Target, glutathione peroxidase: MKSLALAFALCLGAAPALAESAYDFSFEKLEGGELPLAAYKGKVLVVVNTASFCGFTDQYKGMVKLWDAYKDKGVIVIGVPSDDFDQEPGSNAEIKEFCELTYGVDFPMAGKTHVIGKDAHPFYKWAATSFGEDQVPSWNFHKYLIGQDGQIVDSYSAFTGPTGLSGAIDKLLAAPKS

Starting antibody Fv, numbered sequentially along each chain: VH: QVQLQESGPGLVKPSETLSLTCTVSGFSLKAFTLHWVRQAPGKGLEWLGVIEGLELTIYNTPFTSRLTISVDTSKNQFSLKLSSVTAADTAVYYCARLGSHGREHWGQGTLVTVSS VL: EIVLTQSPDFQSVTPKEKVTITCRASQSVVFALHWYQQKPDQSPKLLIKWAKTLVSGIPSRFSGSGSGTDFTLTINSLEAEDAATYYCQQRFGGPATFGQGTKLEIK

A model of the two together, with the target as the first chain:
């Protein structure tokens, strides 16, 4: 056992540790600085990739409603702007101004991030391997719902508005906490 | 290389349905928007609608009751159907891939004449 | 519906002149405003994307400016080949729209 474990460890000696939960990841903030998900440990996370000039962009209104309804109940809504679907041309400063002035966004926002493909942010690569490659974002406003243990519970396409997650969120909040 | 080609009948009778196909090649159907635009003879450009992410359709307001935009991914084809046409629907019809980082690609356009 | 109003509708211009075309939106489109050139019997050609970004291969005499509701296309030294109709287009996220067009002719 020790000799097999030592040989296996030598084969993987430079390999990074696999992430065990969503809380192991960090984004850059939209306004600059770090957005470590560890700061939200034990909370339900709703992680949504976004774009400013998309037919679904009115979903920012639903994200604000969800945030207002749940922010004091241990739920964090996180917006992740991305140009991977070719509808987010602005800089982080322009995205910030757009979100604040047009939709009154006050939930946490990451800076512009890759969400699909080989350049995807480590969070999205982890989501693909841990929850399923067929559950990766297919368009803007894809949602990952993450439970209090930091594991992905479900994902939702752009066709599910943010407030449509309320039933699943309520179920998580009613469950015993670990 | 991205290519778009409109096709369909050049003549449509009044009150019938105008039906056009845009055949696409050279890009992933998942990561794009496809627009339909028309131009009546001697007139300006008129945006008709878009399909985003293969599923979301947005139509220009005057066309919401008459216009259908759809996709057949097995054929790499997008379709435009405009019902109950009149002479006012006579135009050159374009399909176009429009986006923030990619180069725009327009079809060559196809003239559709509505006449008895 | 976001209405785009261009000015002027028509302008007769002399080569080497500076030409300015405006586009006014009925509500803010932030910077989701594009400029097209169209010559007779041709598809529209994108000149300026996102208010001010010159498209690769477009001559540097073309420039765009503005944000919110007021946008300008400028041709700094007109050439004969620039005789065409110019359109602004908004793609803010709902239904897109075009301006009515500005026709430039050479005197």
């Amino acid at each position: 056992m020790k000799s097999l474990a030592l040989a296996f460890a030598l084969c993987l000696g430079a390999a990074p540790a696999l992430a065990e939960s969503a809380y192991d990841f960090s984004f850059e903030k939209l306004e600059g600085g770090e957005l470590p998900l560890a700061a939200y440990k034990g909370k339900v996370l709703v992680v949504v990739n976004t774009a400013s000039f998309c037919g679904f962009t009115d979903q920012y209104k639903g994200m604000v409603k969800l945030w207002d309804a749940y922010k004091d109940k241990g739920v964090i809504v996180i917006g992740v702007p991305s140009d991977d679907f070719d509808q987010e041309p602005g800089s982080n400063a322009e995205i910030k101004e757009f979100c604040e002035l047009t939709y009154g966004v006050d939930f946490p926002m990451a800076g512009k991030t890759h969400v699909i493909g080989k350049d995807a942010h480590p969070f999205y690569k982890w989501a693909a391997t841990s929850f399923g490659e067929d559950q990766v974002p297919s368009w803007n406003f894809h949602k990952y719902l993450i439970g209090q243990d930091g594991q992905i519970v479900d994902s939702y396409s752009a066709f599910t508005g943010p407030t449509g997650l309320s039933g699943a969120i309520d179920k998580l909040l009613a469950a015993p906490k670990s | 290389q991205v290519q778009l080609q409109e096709s369909g009948p050049g003549l449509v009778k009044p009150s019938e349905t105008l039906s056009l196909t845009c055949t696409v090649s050279g890009f992933s159907l998942k990561a794009f928007t496809l627009h339909w635009v028309r131009q009546a003879p001697g007139k300006g450009l008129e945006w008709l609608g878009v399909i985003e992410g293969l599923e979301l359709t947005i139509y220009n307001t005057p066309f919401t009751s008459r216009l259908t935009i759809s996709v057949d991914t097995s054929k790499n084809q997008f379709s435009l159907k405009l019902s109950s046409v009149t002479a006012a629907d006579t135009a050159v019809y374009y399909c176009a891939r429009l986006g923030s980082h990619g180069r725009e690609h327009w079809g060559q356009g196809t003239l559709v004449t509505v006449s008895s | 519906e976001i209405v785009l109003t261009q000015s002027p509708d028509f302008q007769s211009v002399t080569p080497k002149e500076k030409v300015t075309i405006t586009c006014r939106a009925s509500q803010s489109v932030v910077f989701a405003l594009h400029w097209y050139q169209q010559k007779p019997d041709q598809s529209p050609k994108l000149l300026i994307k996102w208010a001010k970004t010159l498209v690769s291969g477009i001559p540097s005499r073309f420039s765009g400016s503005g944000s919110g509701t007021d946008f300008t296309l400028t041709i700094n030294s007109l050439e004969a080949e620039d005789a065409a109709t110019y359109y602004c287009q908004q793609r803010f996220g709902g239904p897109a729209t075009f301006g009515q067009g500005t026709k430039l002719e050479i005197k």

All structures and binding outcomes were predicted computationally rather than measured.

## Mutant 1

With H to S at VH position 101 and W to H at VL position 50, predicted binding was weaker than for the starting design, which remained the baseline. VH H101 had hydrogen-bonded to target D83 and D86, while VL W50 lay against target F53 and P89. The mutant could not be placed reliably, leaving its contacts unknown.

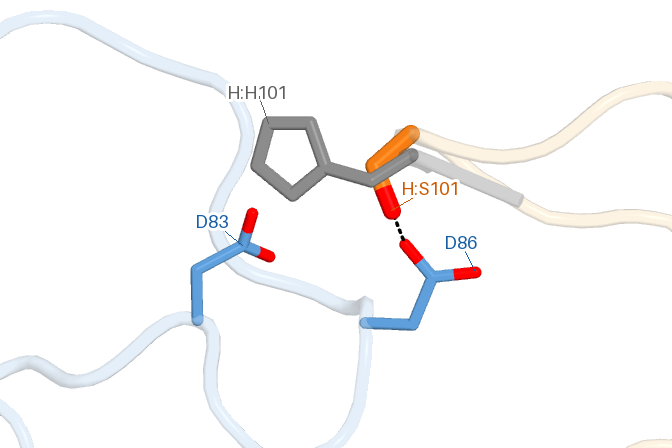
H to S at VH position 101 beside target D83 and D86, with the old side chain gray, the new one orange and target residues blue. The close-ups each come from a single predicted structure, whose polar contacts are dashed; the text follows the consensus of the predictions, so the two can differ.

## Mutant 2

The replacements were S to K at VH position 100, R to L at VL position 91 and G to H at VL position 93, and the modelled interface deteriorated. VH S100 had hydrogen-bonded to target D83 and D86, and both VL residues had grazed target F53. Lysine might seem suited to those aspartates, but no dependable structure showed such a pairing.

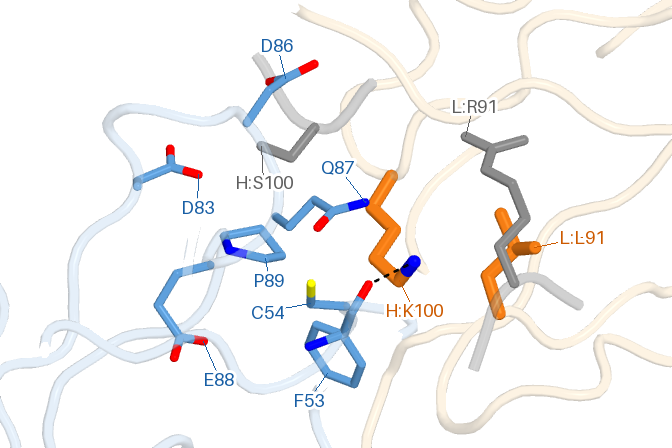
S to K at VH position 100 and R to L at VL position 91, with target F53, D83 and D86.

## Mutant 3

Combining F to V at VH position 32, E to D at VH position 52 and F to I at VL position 92 made predicted binding far weaker. VH F32 had only brushed target W139, whereas VH E52 hydrogen-bonded to target Q87 and the G55 backbone, and VL F92 rested on target F53 and F98. The shorter side chains may have fallen short of these partners, although their placement was uncertain.

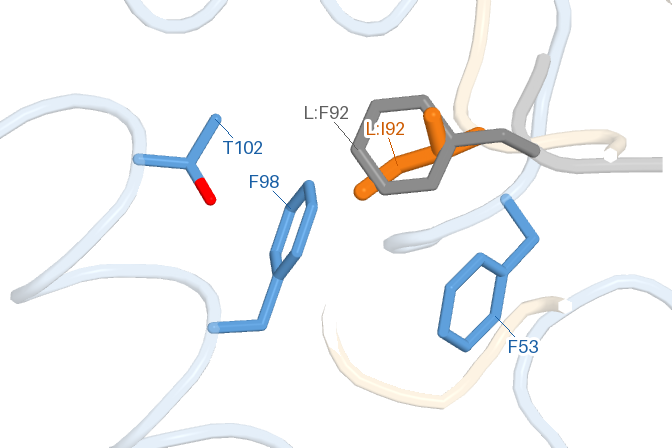
F to I at VL position 92, with target F53, F98 and T102.

## Mutant 4

Together, L to W at VH position 56 and F to W at VL position 92 were expected to hurt binding. The leucine had sat against target G55 and F56, and the phenylalanine against target F53 and F98. Tryptophan may have been too bulky at either site, but the model was too uncertain to show a clash.

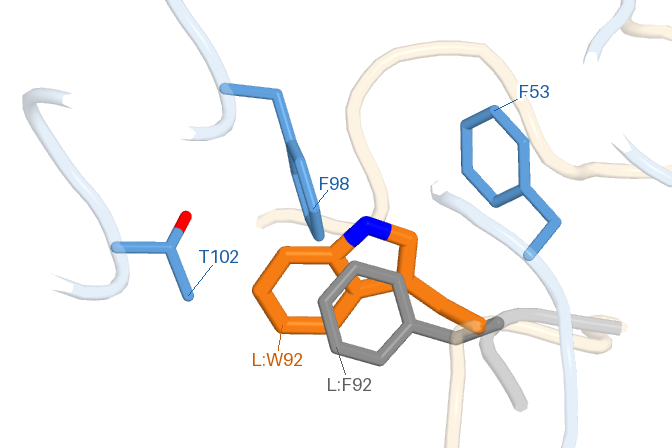
F to W at VL position 92, near target F53, F98 and T102.

## Mutant 5

After L to G at VH position 56, A to L at VL position 32 and W to H at VL position 50, the modelled interaction became much weaker. Glycine removed the side chain that had met target G55 and F56, and both VL replacements altered residues lining target F53. No reliable arrangement emerged, so lost packing and crowding were only possible explanations.

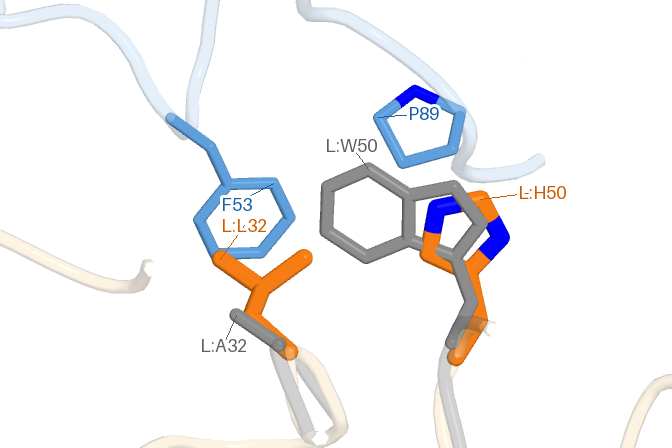
W to H at VL position 50 and A to L at VL position 32, overlaid on the baseline pose by target F53 and P89.

## Mutant 6

Pairing L to Y at VH position 56 with W to H at VL position 50 weakened predicted binding. The new contacts were unresolved, but histidine offers less nonpolar surface than the tryptophan that had covered target F53 and P89. All three mutants carrying it had fared worse, although none isolated it.

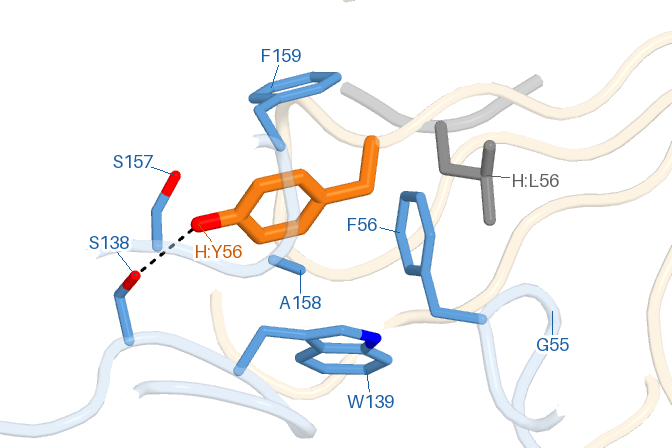
L to Y at VH position 56, with target G55, F56, W139 and F159.

## Mutant 7

This mutant carried T to R at VH position 33, V to A at VL position 29 and F to L at VL position 92, and its modelled interface deteriorated. A long, charged side chain replaced the threonine beside target W139, VL position 92 lost the ring facing target F53 and F98, and VL V29 had been peripheral. Without a trustworthy complex, the cause stayed open. The starting design was still the baseline.

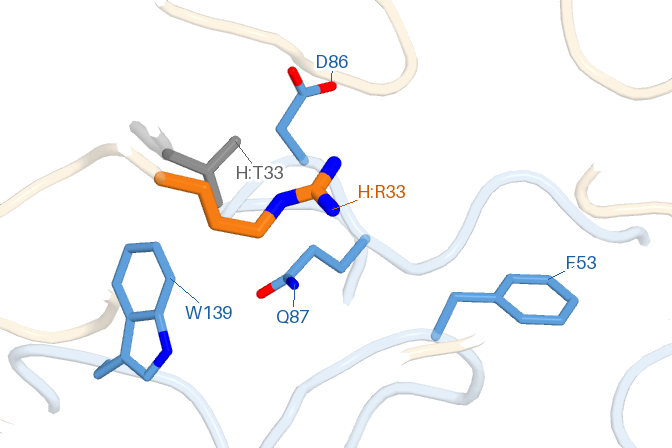
T to R at VH position 33, with target F53, D86, Q87 and W139.

## Mutant 8

With A to Y at VH position 31 and V to I at VL position 29, predicted binding was stronger, and both replacements entered the baseline. Where alanine had skimmed target W139, tyrosine lay against target F85, I116 and S138. VL I29 made no persistent contact. Elsewhere, VH H101 gained packing with target D84, and VL V30 with target F53, while VH S100 lost its hydrogen bond to target D83 and part of its bonding to D86. The added packing may have outweighed those losses, though neither replacement was tested alone.

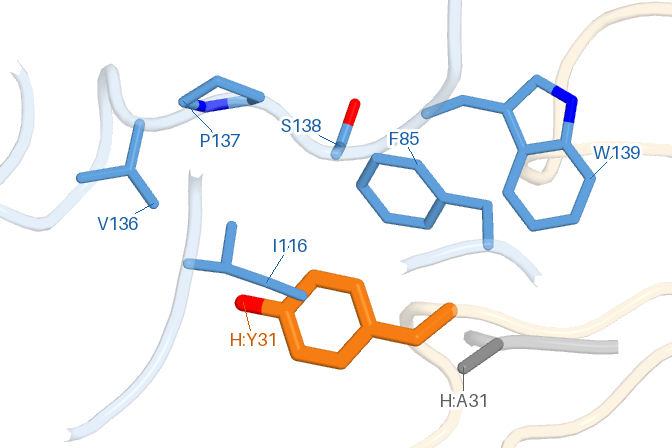
A to Y at VH position 31, with target F85, I116, S138 and W139.

## Mutant 9

Three VL replacements, F to L at position 31, F to W at position 92 and G to E at position 93, left predicted binding far weaker than the new baseline's. VL F31 had spanned target F53, P89, G90 and E94, with VL F92 also against F53 and VL G93 lightly touching target residues 53 to 55. The fit around target F53 was plausibly disturbed, but the new geometry remained undetermined.

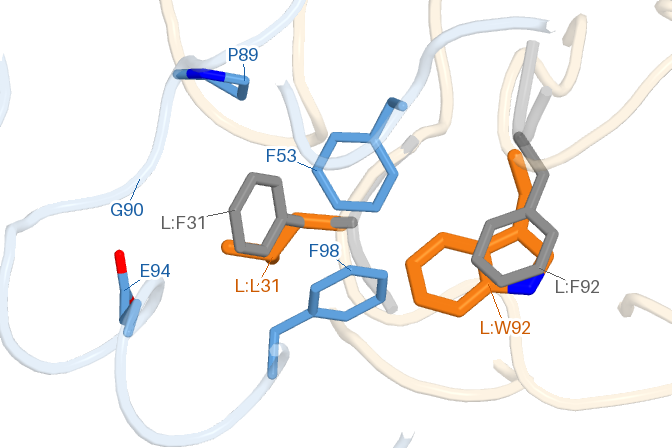
F to W at VL position 92 and F to L at VL position 31, superimposed on the baseline pose with target F53, P89, E94 and F98.

## Mutant 10

On combining E to D at VH position 52 with A to L at VL position 32, the modelled interface deteriorated sharply. The glutamate had hydrogen-bonded to the target G55 backbone and leaned on target W139, while the alanine adjoined target F53. Aspartate may have been too short or leucine too large, and no credible placement distinguished the two.

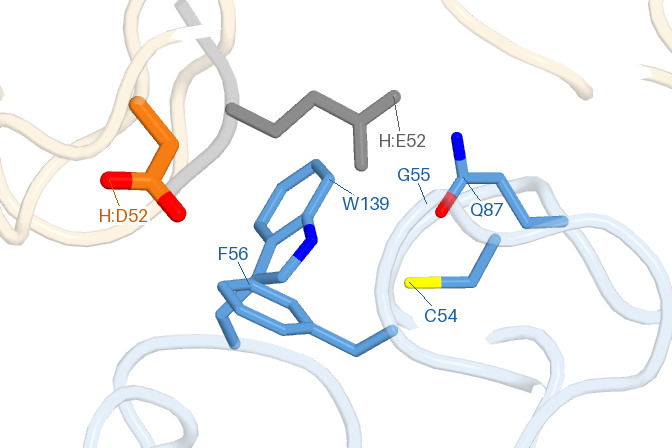
E to D at VH position 52, overlaid on the baseline pose with target G55, Q87 and W139.

## Mutant 11

Jointly, S to R at VH position 100 and F to V at VL position 92 were expected to hurt binding greatly. The serine's backbone had hydrogen-bonded to target D86, and the phenylalanine had met target F53. Valine could have left that target ring less covered, although the mutant's contacts could not be established.

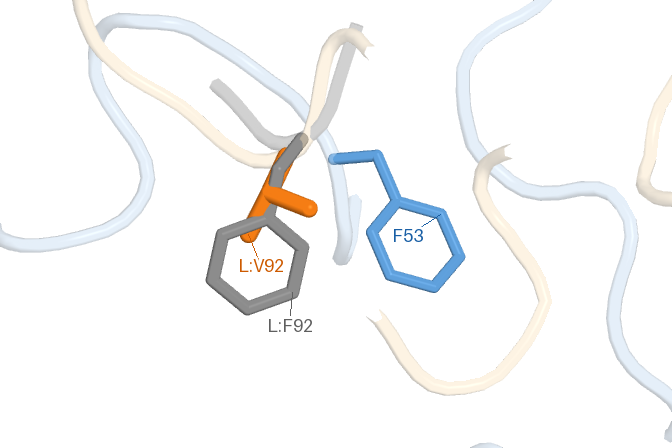
F to V at VL position 92, laid onto the baseline pose beside target F53.

## Mutant 12

With S to K at VH position 100 and F to E at VL position 92, the modelled interaction became much weaker. The positions facing target D86 and F53 were again altered, and placement was again uncertain. A carboxylate is costly to bury against a phenyl ring, which may have contributed. The baseline stayed unchanged.

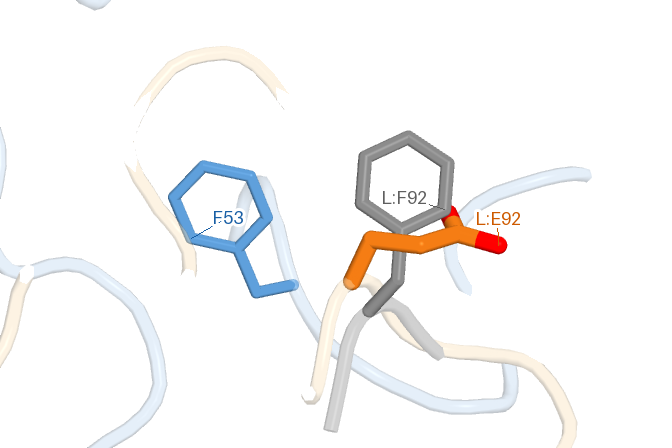
F to E at VL position 92, next to target F53.

## Mutant 13

Two VH replacements, F to Q at position 32 and E to L at position 55, made predicted binding far stronger and were carried forward. VH position 32 only grazed target W139, before and after. VH E55 had hydrogen-bonded to target S157 and the F159 backbone, whereas leucine settled against target F56. This suggested that the aromatic patch suited a nonpolar partner, though a contribution from the glutamine could not be excluded.

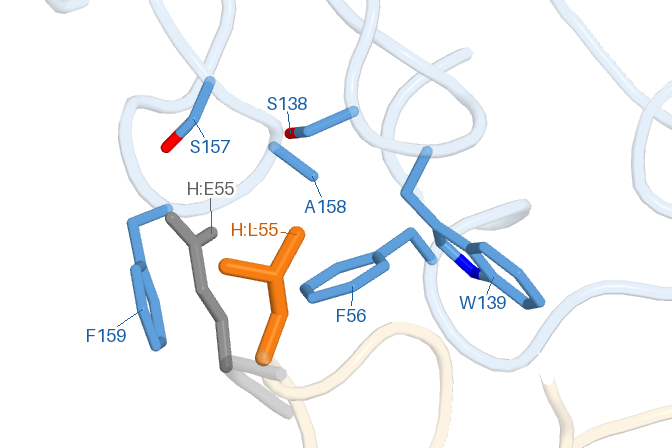
E to L at VH position 55, with target F56, S157, A158 and F159.

## Mutant 14

In VH, Y to A at position 31, Q to N at position 32 and H to S at position 101 were combined; the modelled interface improved, and all three were kept. Alanine retained contact with target F85 but gave up I116 and S138, and asparagine still only brushed target W139. Serine lost the histidine's hydrogen bonds to target D83 and D86, while VH L55 gained contact with target A158. These changes, mostly losses, did not explain the improvement.

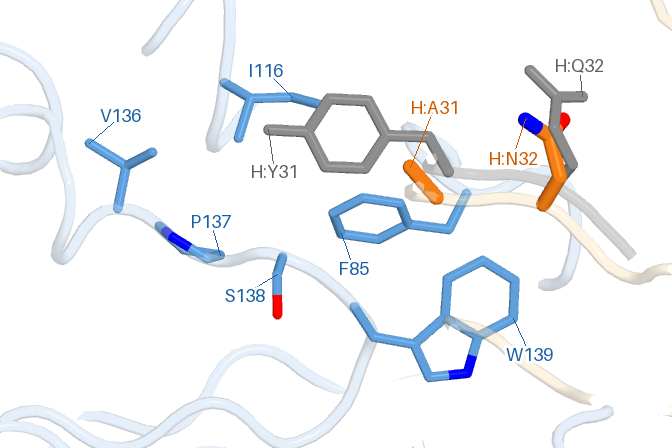
Y to A at VH position 31 and Q to N at VH position 32, with target F85, I116, S138 and W139.

## Final design and target preferences

Mutant 14 ranked best overall, with a confidently modelled interface and far stronger predicted binding than the start. It differed from the start by VH N32, L55 and S101 and VL I29.

Final sequence: VH: QVQLQESGPGLVKPSETLSLTCTVSGFSLKANTLHWVRQAPGKGLEWLGVIEGLLLTIYNTPFTSRLTISVDTSKNQFSLKLSSVTAADTAVYYCARLGSSGREHWGQGTLVTVSS VL: EIVLTQSPDFQSVTPKEKVTITCRASQSIVFALHWYQQKPDQSPKLLIKWAKTLVSGIPSRFSGSGSGTDFTLTINSLEAEDAATYYCQQRFGGPATFGQGTKLEIK

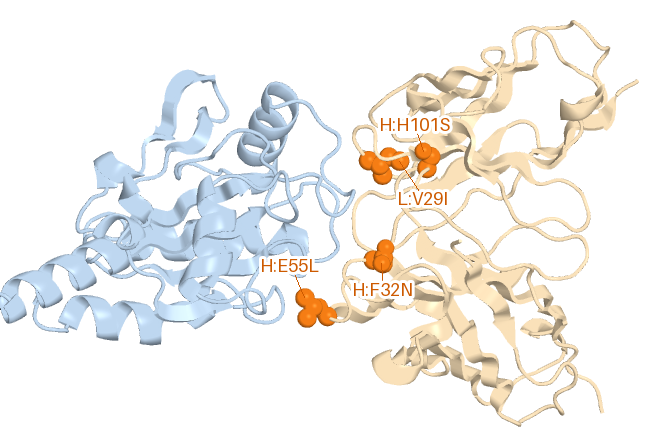
The final complex, with the target pale blue, the binder pale orange and side chains differing from the start as orange spheres.

The predictions favored a nonpolar enclosure for target F53, formed by aromatic VL F31, W50 and F92 and the smaller VL V30 and A32. They also favored leucines at VH positions 55 and 56 against target F56, compact VH T33 against target W139, and VH E52 hydrogen-bonding to target G55, Q87 and W139. Target D86 was met by a hydrogen bond from VH S100 and a salt bridge from VH R103. Large side chains were unnecessary at VH positions 31, 32 and 101.

The replacements to avoid, all judged only in combinations, were exchanging the VL aromatics, shortening VH E52, enlarging VL A32, putting glycine or an aromatic at VH position 56, and placing long basic residues at VH positions 33 or 100.